# Editing a nanobody against sporulation initiation phosphotransferase F

The surface this nanobody covers on its bacterial target, sporulation initiation phosphotransferase F, is made of two helices with a loop and a short strand between them. It mixes hydrophobic side chains with charges of both signs. Every structure and binding outcome here comes from a model, and none has been measured.

Target sequence: MPRGEYIIKNKIRILAVEDEAISALLLNAYLAAQGYECGEAVATGEEAVERAARENPDVVFMDIQLAGKMDGIEAARLIKRNRENTQIVFVTAYSDEETMAGAMKIDPLAYILKPFNIEELKKVIDFMDGRCEN

Starting nanobody: EVQLQESGGGLVQAGGSLRLSCAASGSISGAIKLGWYRQAPGKQREVVAVIFRSGNTGYVDSVKGRFTISRDNAKNTVYLQMNSLKPEDTAVYYCNVAIVSGGFYDEWGKGTLVTVSS

Here is the predicted structure of the unmutated complex.
């Protein structure tokens, strides 16, 4: 590529899973400001699994505590079973060792404690963009 | 392109200790995740311990309190200190570093074998 020119690359596909409305709005607003289209956040693990199967996201931002019967760890497990290359980023209030140990079995790309750090989200996005560039 | 080299495996008696090293050919300071994984005979590869960029560490229950993951950015090296080893810890151990720095460290190396005898 000649110096001074940019390749317009395809943007990664993002799914946001969060049942708390304010947190979902803030995450979506941040992603939209960065130019990503992720649609309305999903509030249940069951719907997250279904949406992931249909939309084939590159990365899922997943809260562990969700509405419905399925928590985010189980949802993440099913999503990765279906598509191993989908990356899971937990964004959660849970910091206890037992929850983290369960989440680690998913091999998440990141485990982000709420209130979330915007810079950490940006680095995850930059990593995923770099992976998808070719 | 950056390469990863694991070392430090070997044969050890139950109750013993080993320190695994994963040397990167480039800087790891920009990594979003650094991790150790293992694959026992007949099993799928599983995560053992992870450092996230925030400094948070995670361990699976079976190694909590016995294993410690650490990093030395000056040496571009990730470590796994393994204490109170059990025969169940016998596996090939792999490291992985999630970083974009002239390439990806997504490839799995050949690993380093840890054998814990009873």
């Amino acid at each position: 590529m000649p110096r001074g020119e940019y390749i317009i690359k395809n943007k990664i596909r993002i799914l946001a899973v969060e049942d708390e409305a304010i947190s979902a709005l803030l995450l979506n607003a941040y992603l939209a400001a960065q130019g990503y289209e992720c649609g309305e956040a999903v509030a249940t693990g069951e719907e997250a699994v279904e949406r992931a199967a249909r939309e084939n996201p590159d990365v899922v931002f997943m809260d562990i505590q969700l509405a419905g019967k399925m928590d985010g760890i189980e949802a993440a497990r099913l999503i990765k079973r279906n598509r191993e290359n989908t990356q899971i980023v937990f964004v959660t209030a849970y910091s206890d060792e037992e929850t983290m140990a369960g989440a680690m079995k998913i091999d998440p790309l990141a485990y982000i404690l709420k209130p979330f750090n915007i810079e950490e989200l940006k680095k995850v996005i930059d990593f995923m963009d770099g992976r998808c560039e070719n | 392109e950056v390469q990863l080299q694991e070392s430090g495996g070997g044969l050890v008696q139950a109750g013993g200790s080993l320190r695994l090293s994963c040397a990167a050919s480039g800087s790891i300071s920009g990594a979003i995740k650094l991790g150790w994984y293992r694959q026992a005979p007949g099993k799928q590869r599983e995560v053992v311990a992870v450092i996230f960029r925030s400094g948070n560490t995670g361990y699976v229950d079976s190694v909590k309190g016995r294993f410690t993951i650490s990093r030395d950015n000056a040496k571009n090296t990730v470590y796994l200190q393994m204490n109170s080893l059990k025969p169940e810890d016998t596996a090939v151990y792999y490291c992985n570093v999630a970083i974009v720095s002239g390439g990806f460290y997504d490839e799995w190396g050949k690993g380093t074998l840890v054998t814990v005898s009873s």

Residues are numbered sequentially along each chain, without an antibody numbering scheme. All edits are to the binder, and each mutant is built on and compared with the working design, the best so far.

At the start, binder Phe52 lies against target Met104 and the strand, while binder Lys33 and Tyr37 engage target Asp107 in the loop. Binder Ile32 and CDR3 gather around target Phe127 on the later helix.

## F52K/S54R/I99H

Problem: What happens with F52K and S54R in CDR2, plus I99H in CDR3?

Solution: The combination is predicted to be very harmful, and the mutant has no dependable placement on the target. Binder Phe52 normally rests against target Met104, Pro108, Ala110 and Tyr111, whereas binder Ser54 and Ile99 only graze target Glu120 and Phe127, respectively. Putting a charge into the largely nonpolar site of Phe52 is a plausible cause, though the edits cannot be separated.

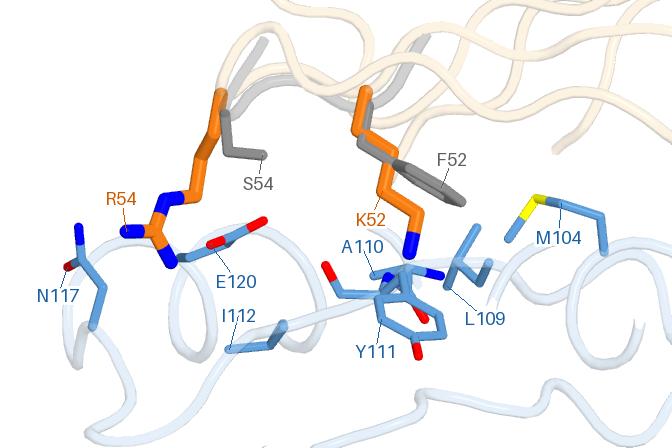
F52K/S54R overlaid on the earlier pose near target Met104, Tyr111 and Glu120, with old side chains gray, new ones orange and target residues blue. The close-ups each come from a single predicted structure, whose polar contacts are dashed; the description keeps to bonds found in a majority of the models.

## G58F/A98I/F104W

Problem: How does the binder fare with G58F in CDR2 and A98I/F104W in CDR3?

Solution: The predicted effect is strongly negative, with no reliable complex. Binder Gly58 originally brushes target Met100 and Met104. Binder Ala98 and Phe104 both meet target Phe127, and Phe104 also reaches target Gly130 and Arg131. Every edit adds bulk, so crowding is possible, but its source is unclear.

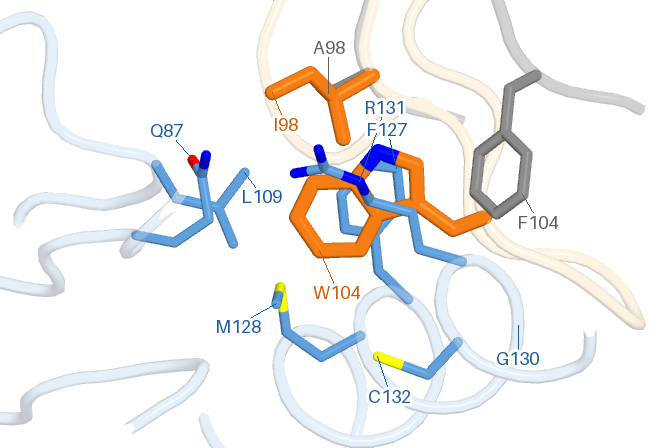
F104W/A98I superimposed on the earlier pose beside target Leu109, Phe127 and Arg131.

## R53L/G58R

Problem: R53L/G58R removes one arginine from CDR2 and introduces another. What follows?

Solution: This pair is predicted to be tolerated, with essentially no change, and is not kept. Binder Arg53 sits against target Lys123, bringing two positive charges together. Leucine removes that repulsion and contacts both target Lys123 and Glu120. Binder Arg58 lies along target Met100 and Met104, which glycine hardly reaches. The edits may each matter little, or they may cancel.

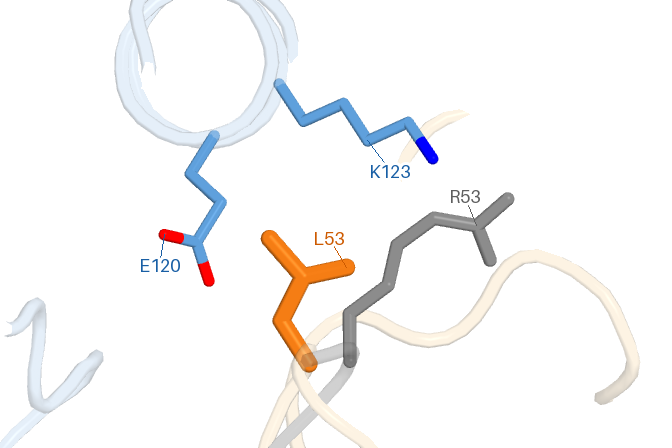
R53L with target Glu120 and Lys123.

## F52I/S54N

Problem: What does F52I/S54N do to CDR2?

Solution: It is predicted to be severely damaging, leaving the binding position uncertain. Isoleucine keeps binder position 52 hydrophobic, but its short, branched shape may not span target Met104 to Tyr111 as the flat ring does. The accompanying edit, at the fringe near target Glu120, could also contribute.

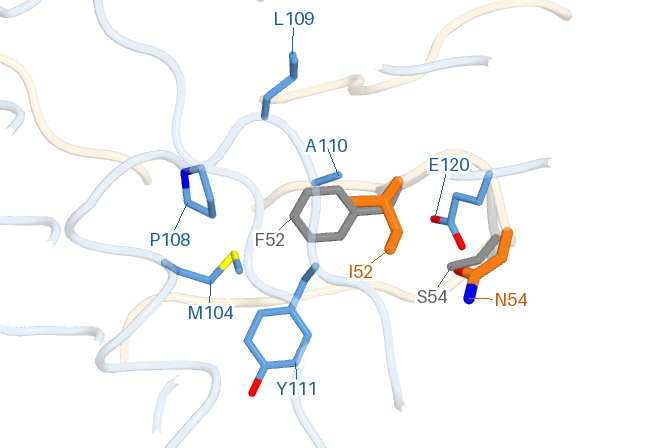
F52I/S54N laid over the earlier pose, with target Met104, Ala110, Tyr111 and Glu120.

## G58S/I99V

Problem: G58S adds a small polar side chain in CDR2, and I99V trims a methylene in CDR3. What is the result?

Solution: Together they are predicted to be highly harmful, and no convincing complex emerges. Binder Gly58 only skims target Met100 and Met104, and binder Ile99 scarcely meets target Phe127. These light contacts do not explain so large a loss.

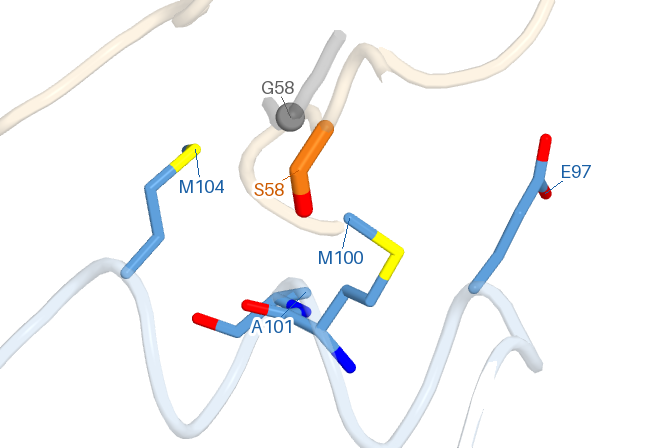
G58S beside target Glu97, Met100, Ala101 and Met104.

## F52I/Y59R/D106T

Problem: How does F52I behave alongside Y59R in CDR2 and D106T in CDR3?

Solution: The predicted effect is sharply negative, and the mutant cannot be placed with confidence. Besides losing the ring at 52, the binder gives up the salt bridge from its Asp106 to target Arg131. It also gains a charge at 59, on the edge of target Ala101 and Met104. Suspicion falls on position 52, but it has yet to be changed alone.

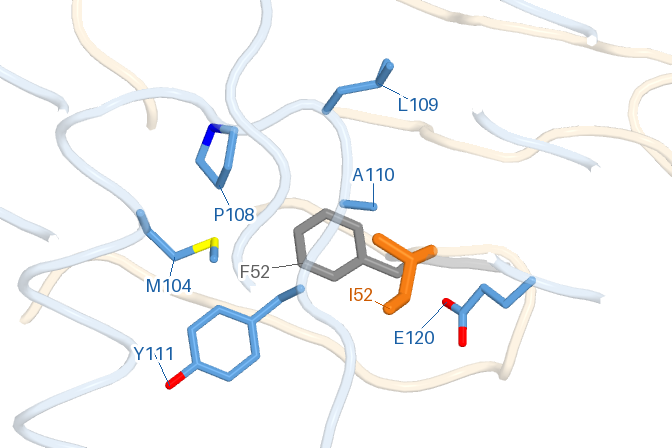
F52I set on the earlier pose among target Met104, Pro108, Ala110 and Tyr111.

## F52Y

Problem: What does F52Y, the addition of one hydroxyl group, do by itself?

Solution: This edit is predicted to be very damaging, with no trustworthy binding arrangement. The site formed by target Met104, Pro108, Ala110 and Tyr111 may lack room for the hydroxyl, or a partner to replace the water it would shed. A snug, nonpolar fit for phenylalanine would also account for the lysine and isoleucine mutants.

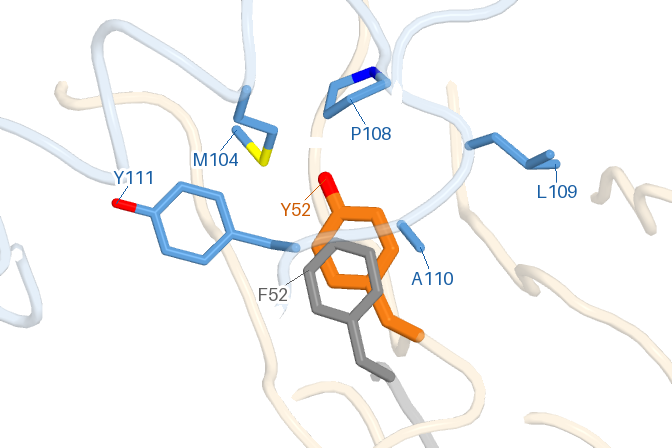
F52Y with target Met104, Pro108, Leu109, Ala110 and Tyr111.

## R53D/Y59L/V100Y

Problem: What comes of R53D/Y59L in CDR2 combined with V100Y in CDR3?

Solution: The set is predicted to be advantageous, and this mutant becomes the working design. Binder Asp53 turns the repulsion with target Lys123 into a salt bridge, although it now lies near the like charge of target Glu120. Binder Tyr100 keeps valine's contact with target Phe127 and extends to target Asp126 and Gly130. Binder Leu59, like the tyrosine before it, only grazes target Ala101 and Met104. Charge pairing and wider coverage of the helix are both reasonable explanations, but neither is isolated.

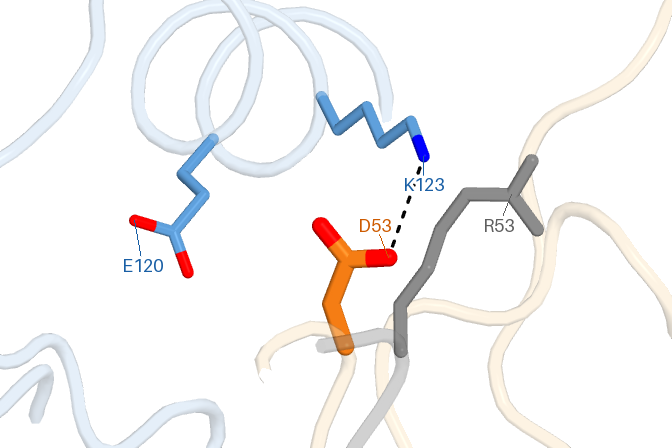
R53D next to target Glu120 and Lys123.

## D53G/G58D/D106G

Problem: How does the working design respond to D53G/G58D in CDR2 and D106G in CDR3?

Solution: The predicted effect is heavily negative, and the complex is no longer well defined. Glycine removes the salt bridge from binder Asp53 to target Lys123, along with the side chain of binder Asp106, which by now leans on target Phe127. Binder Asp58 would bring a charge near target Met100 and Met104. Lost contact, looser loops or that charge could each be responsible.

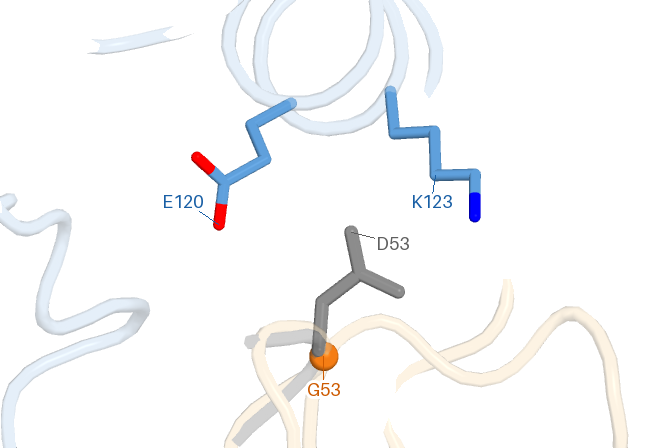
D53G overlaid on the earlier pose, with target Glu120 and Lys123.

## K33M

Problem: K33M swaps a CDR1 lysine for an uncharged side chain of similar length. What is the effect?

Solution: On its own it is predicted to be extremely harmful, with no credible placement. Binder Lys33 forms a salt bridge with target Asp107, hydrogen bonds to the backbone of target Pro108 and lies against target Leu109. Methionine could imitate the nonpolar contact but neither polar one, which suggests that the charged tip anchors the binder to this loop.

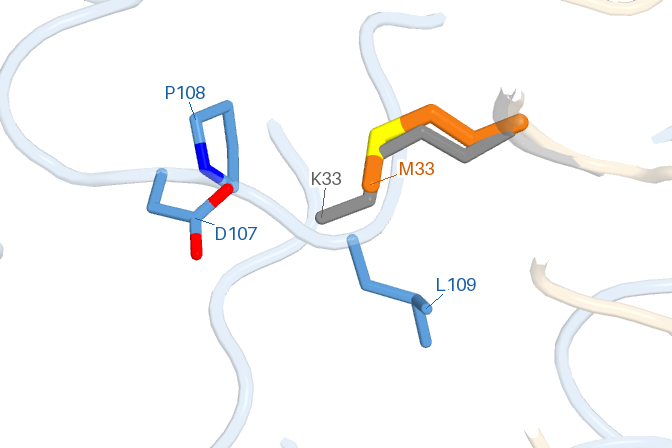
K33M superimposed on the earlier pose at target Asp107, Pro108 and Leu109.

## K33V/G58M/F104Y

Problem: What happens when K33V/G58M/F104Y changes all three CDRs at once?

Solution: The combination is predicted to be badly damaging, and the binder's position is unresolved. Valine cannot reproduce the polar bonds from binder Lys33 to the target loop, a loss that may be enough by itself. We therefore learn little about methionine at 58, near target Met100 and Met104, or about tyrosine at 104, where the binder's phenylalanine covers target Phe127, Gly130, Arg131 and Asn134.

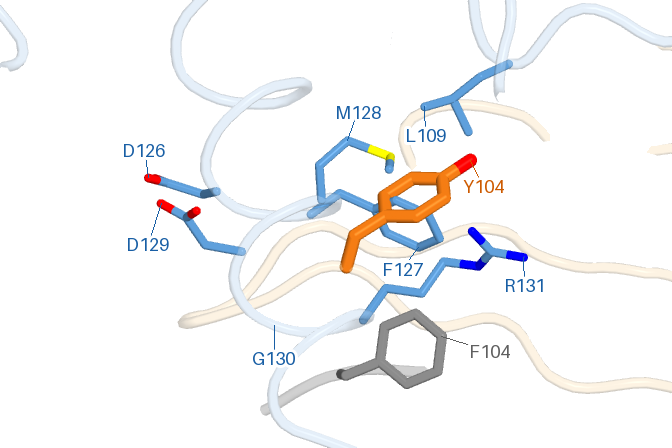
F104Y laid over the earlier pose near target Phe127, Gly130 and Arg131.

## T57R/G58M

Problem: How do the neighboring CDR2 edits T57R/G58M fare?

Solution: They are predicted to be harmful, though less drastically, and are dropped. Binder Met58 settles against target Met100, Met104 and Tyr111, but binder Arg57 makes no lasting contact where threonine brushes target Met100. Elsewhere, binder Phe52 loses target Met104, binder Tyr100 loses target Asp126, and binder Phe104 loses target Phe127, which binder Tyr105 now touches. The new local contact seems to come at the cost of shifting the wider interface.

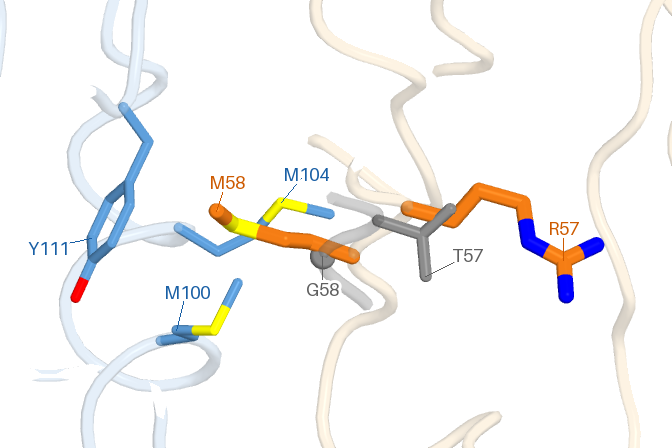
G58M/T57R with target Met100, Met104 and Tyr111.

## I32W

Problem: What does I32W, a much larger hydrophobic residue in CDR1, bring?

Solution: Its predicted effect is strongly negative, and no reliable complex forms in the model. Binder Ile32 nestles among target Leu109, Lys123 and Phe127, where the loop meets the helix. Tryptophan is probably too bulky for that space.

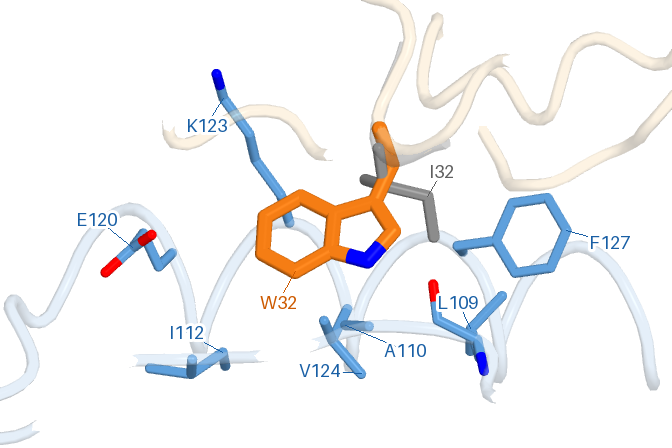
I32W set on the earlier pose among target Leu109, Lys123, Val124 and Phe127.

## D53W

Problem: What about tryptophan in CDR2, through D53W?

Solution: The edit is predicted to be helpful and joins the working design. Binder Trp53 gives up the salt bridge with target Lys123, but ends the repulsion with target Glu120 and lies against both. Binder Val60 also gains contact with target Met104, while binder Asp106 leaves target Phe127. With opposite charges side by side, this patch may suit a broad neutral ring that covers their hydrocarbon stems. Neutrality alone may not suffice, since the earlier leucine mutant shows no gain, albeit with a second edit.

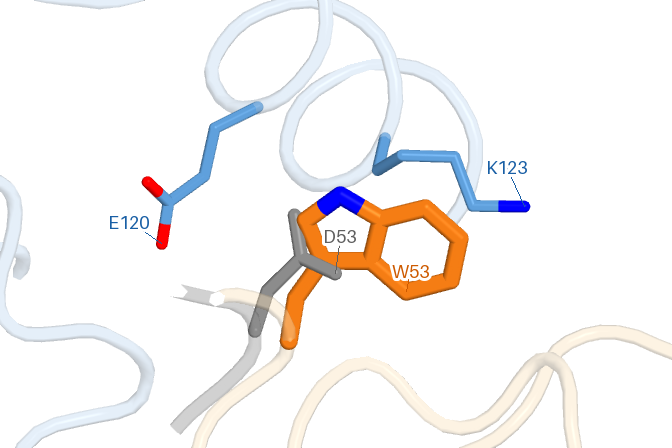
D53W alongside target Glu120 and Lys123.

## A98K/F104Y

Problem: What is the outcome of A98K/F104Y in CDR3?

Solution: The pair is predicted to be advantageous and is kept. Binder Lys98 retains alanine's contact with target Phe127 and also reaches target Leu109, presumably using its long hydrocarbon stem. Binder Phe104 has no persistent contact at this stage, whereas Tyr104 rests on target Phe127, Gly130, Arg131 and Asn134. Neither edit can take sole credit, but the result supports blaming the other edits in the earlier F104Y mutant.

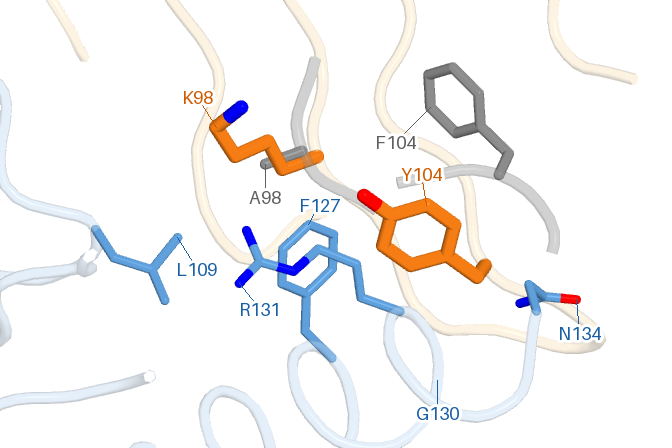
F104Y/A98K with target Leu109, Phe127, Gly130, Arg131 and Asn134.

## The resulting design

The best design overall carries R53W/Y59L/A98K/V100Y/F104Y. It is predicted to be far better than the starting nanobody, and its interface is modelled with confidence.

Final sequence: EVQLQESGGGLVQAGGSLRLSCAASGSISGAIKLGWYRQAPGKQREVVAVIFWSGNTGLVDSVKGRFTISRDNAKNTVYLQMNSLKPEDTAVYYCNVKIYSGGYYDEWGKGTLVTVSS

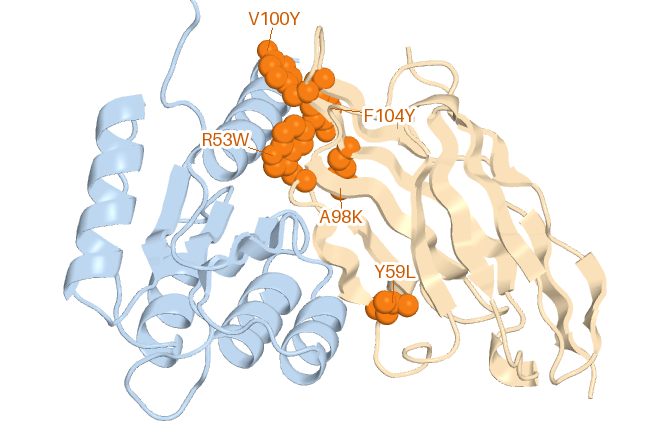
The whole final complex, with the target pale blue, the binder pale orange and side chains that differ from the start as orange spheres.

## What this target wants from a binder

The predictions favor keeping three binder residues: compact Ile32 between target Leu109 and Phe127, positively charged Lys33 at target Asp107 and the neighboring backbone, and nonpolar Phe52 against target Met104 and the strand. The binder's Tyr37 adds a hydrogen bond to target Asp107, and its Val47, Val50 and Val60 cover target Met104.

Along the later helix, they favor broad side chains. Binder Trp53, the one gain traced to a single edit, spans target Glu119, Glu120 and Lys123. Binder Lys98, Tyr100 and Tyr104 surround target Phe127, though each is supported only in combination with other edits.

The predictions argue against extra bulk at binder position 32, loss of the charge at 33 and even a conservative replacement at 52. They also suggest caution at binder positions 58 and 99, where contact is light yet no mutant carrying an edit comes out ahead.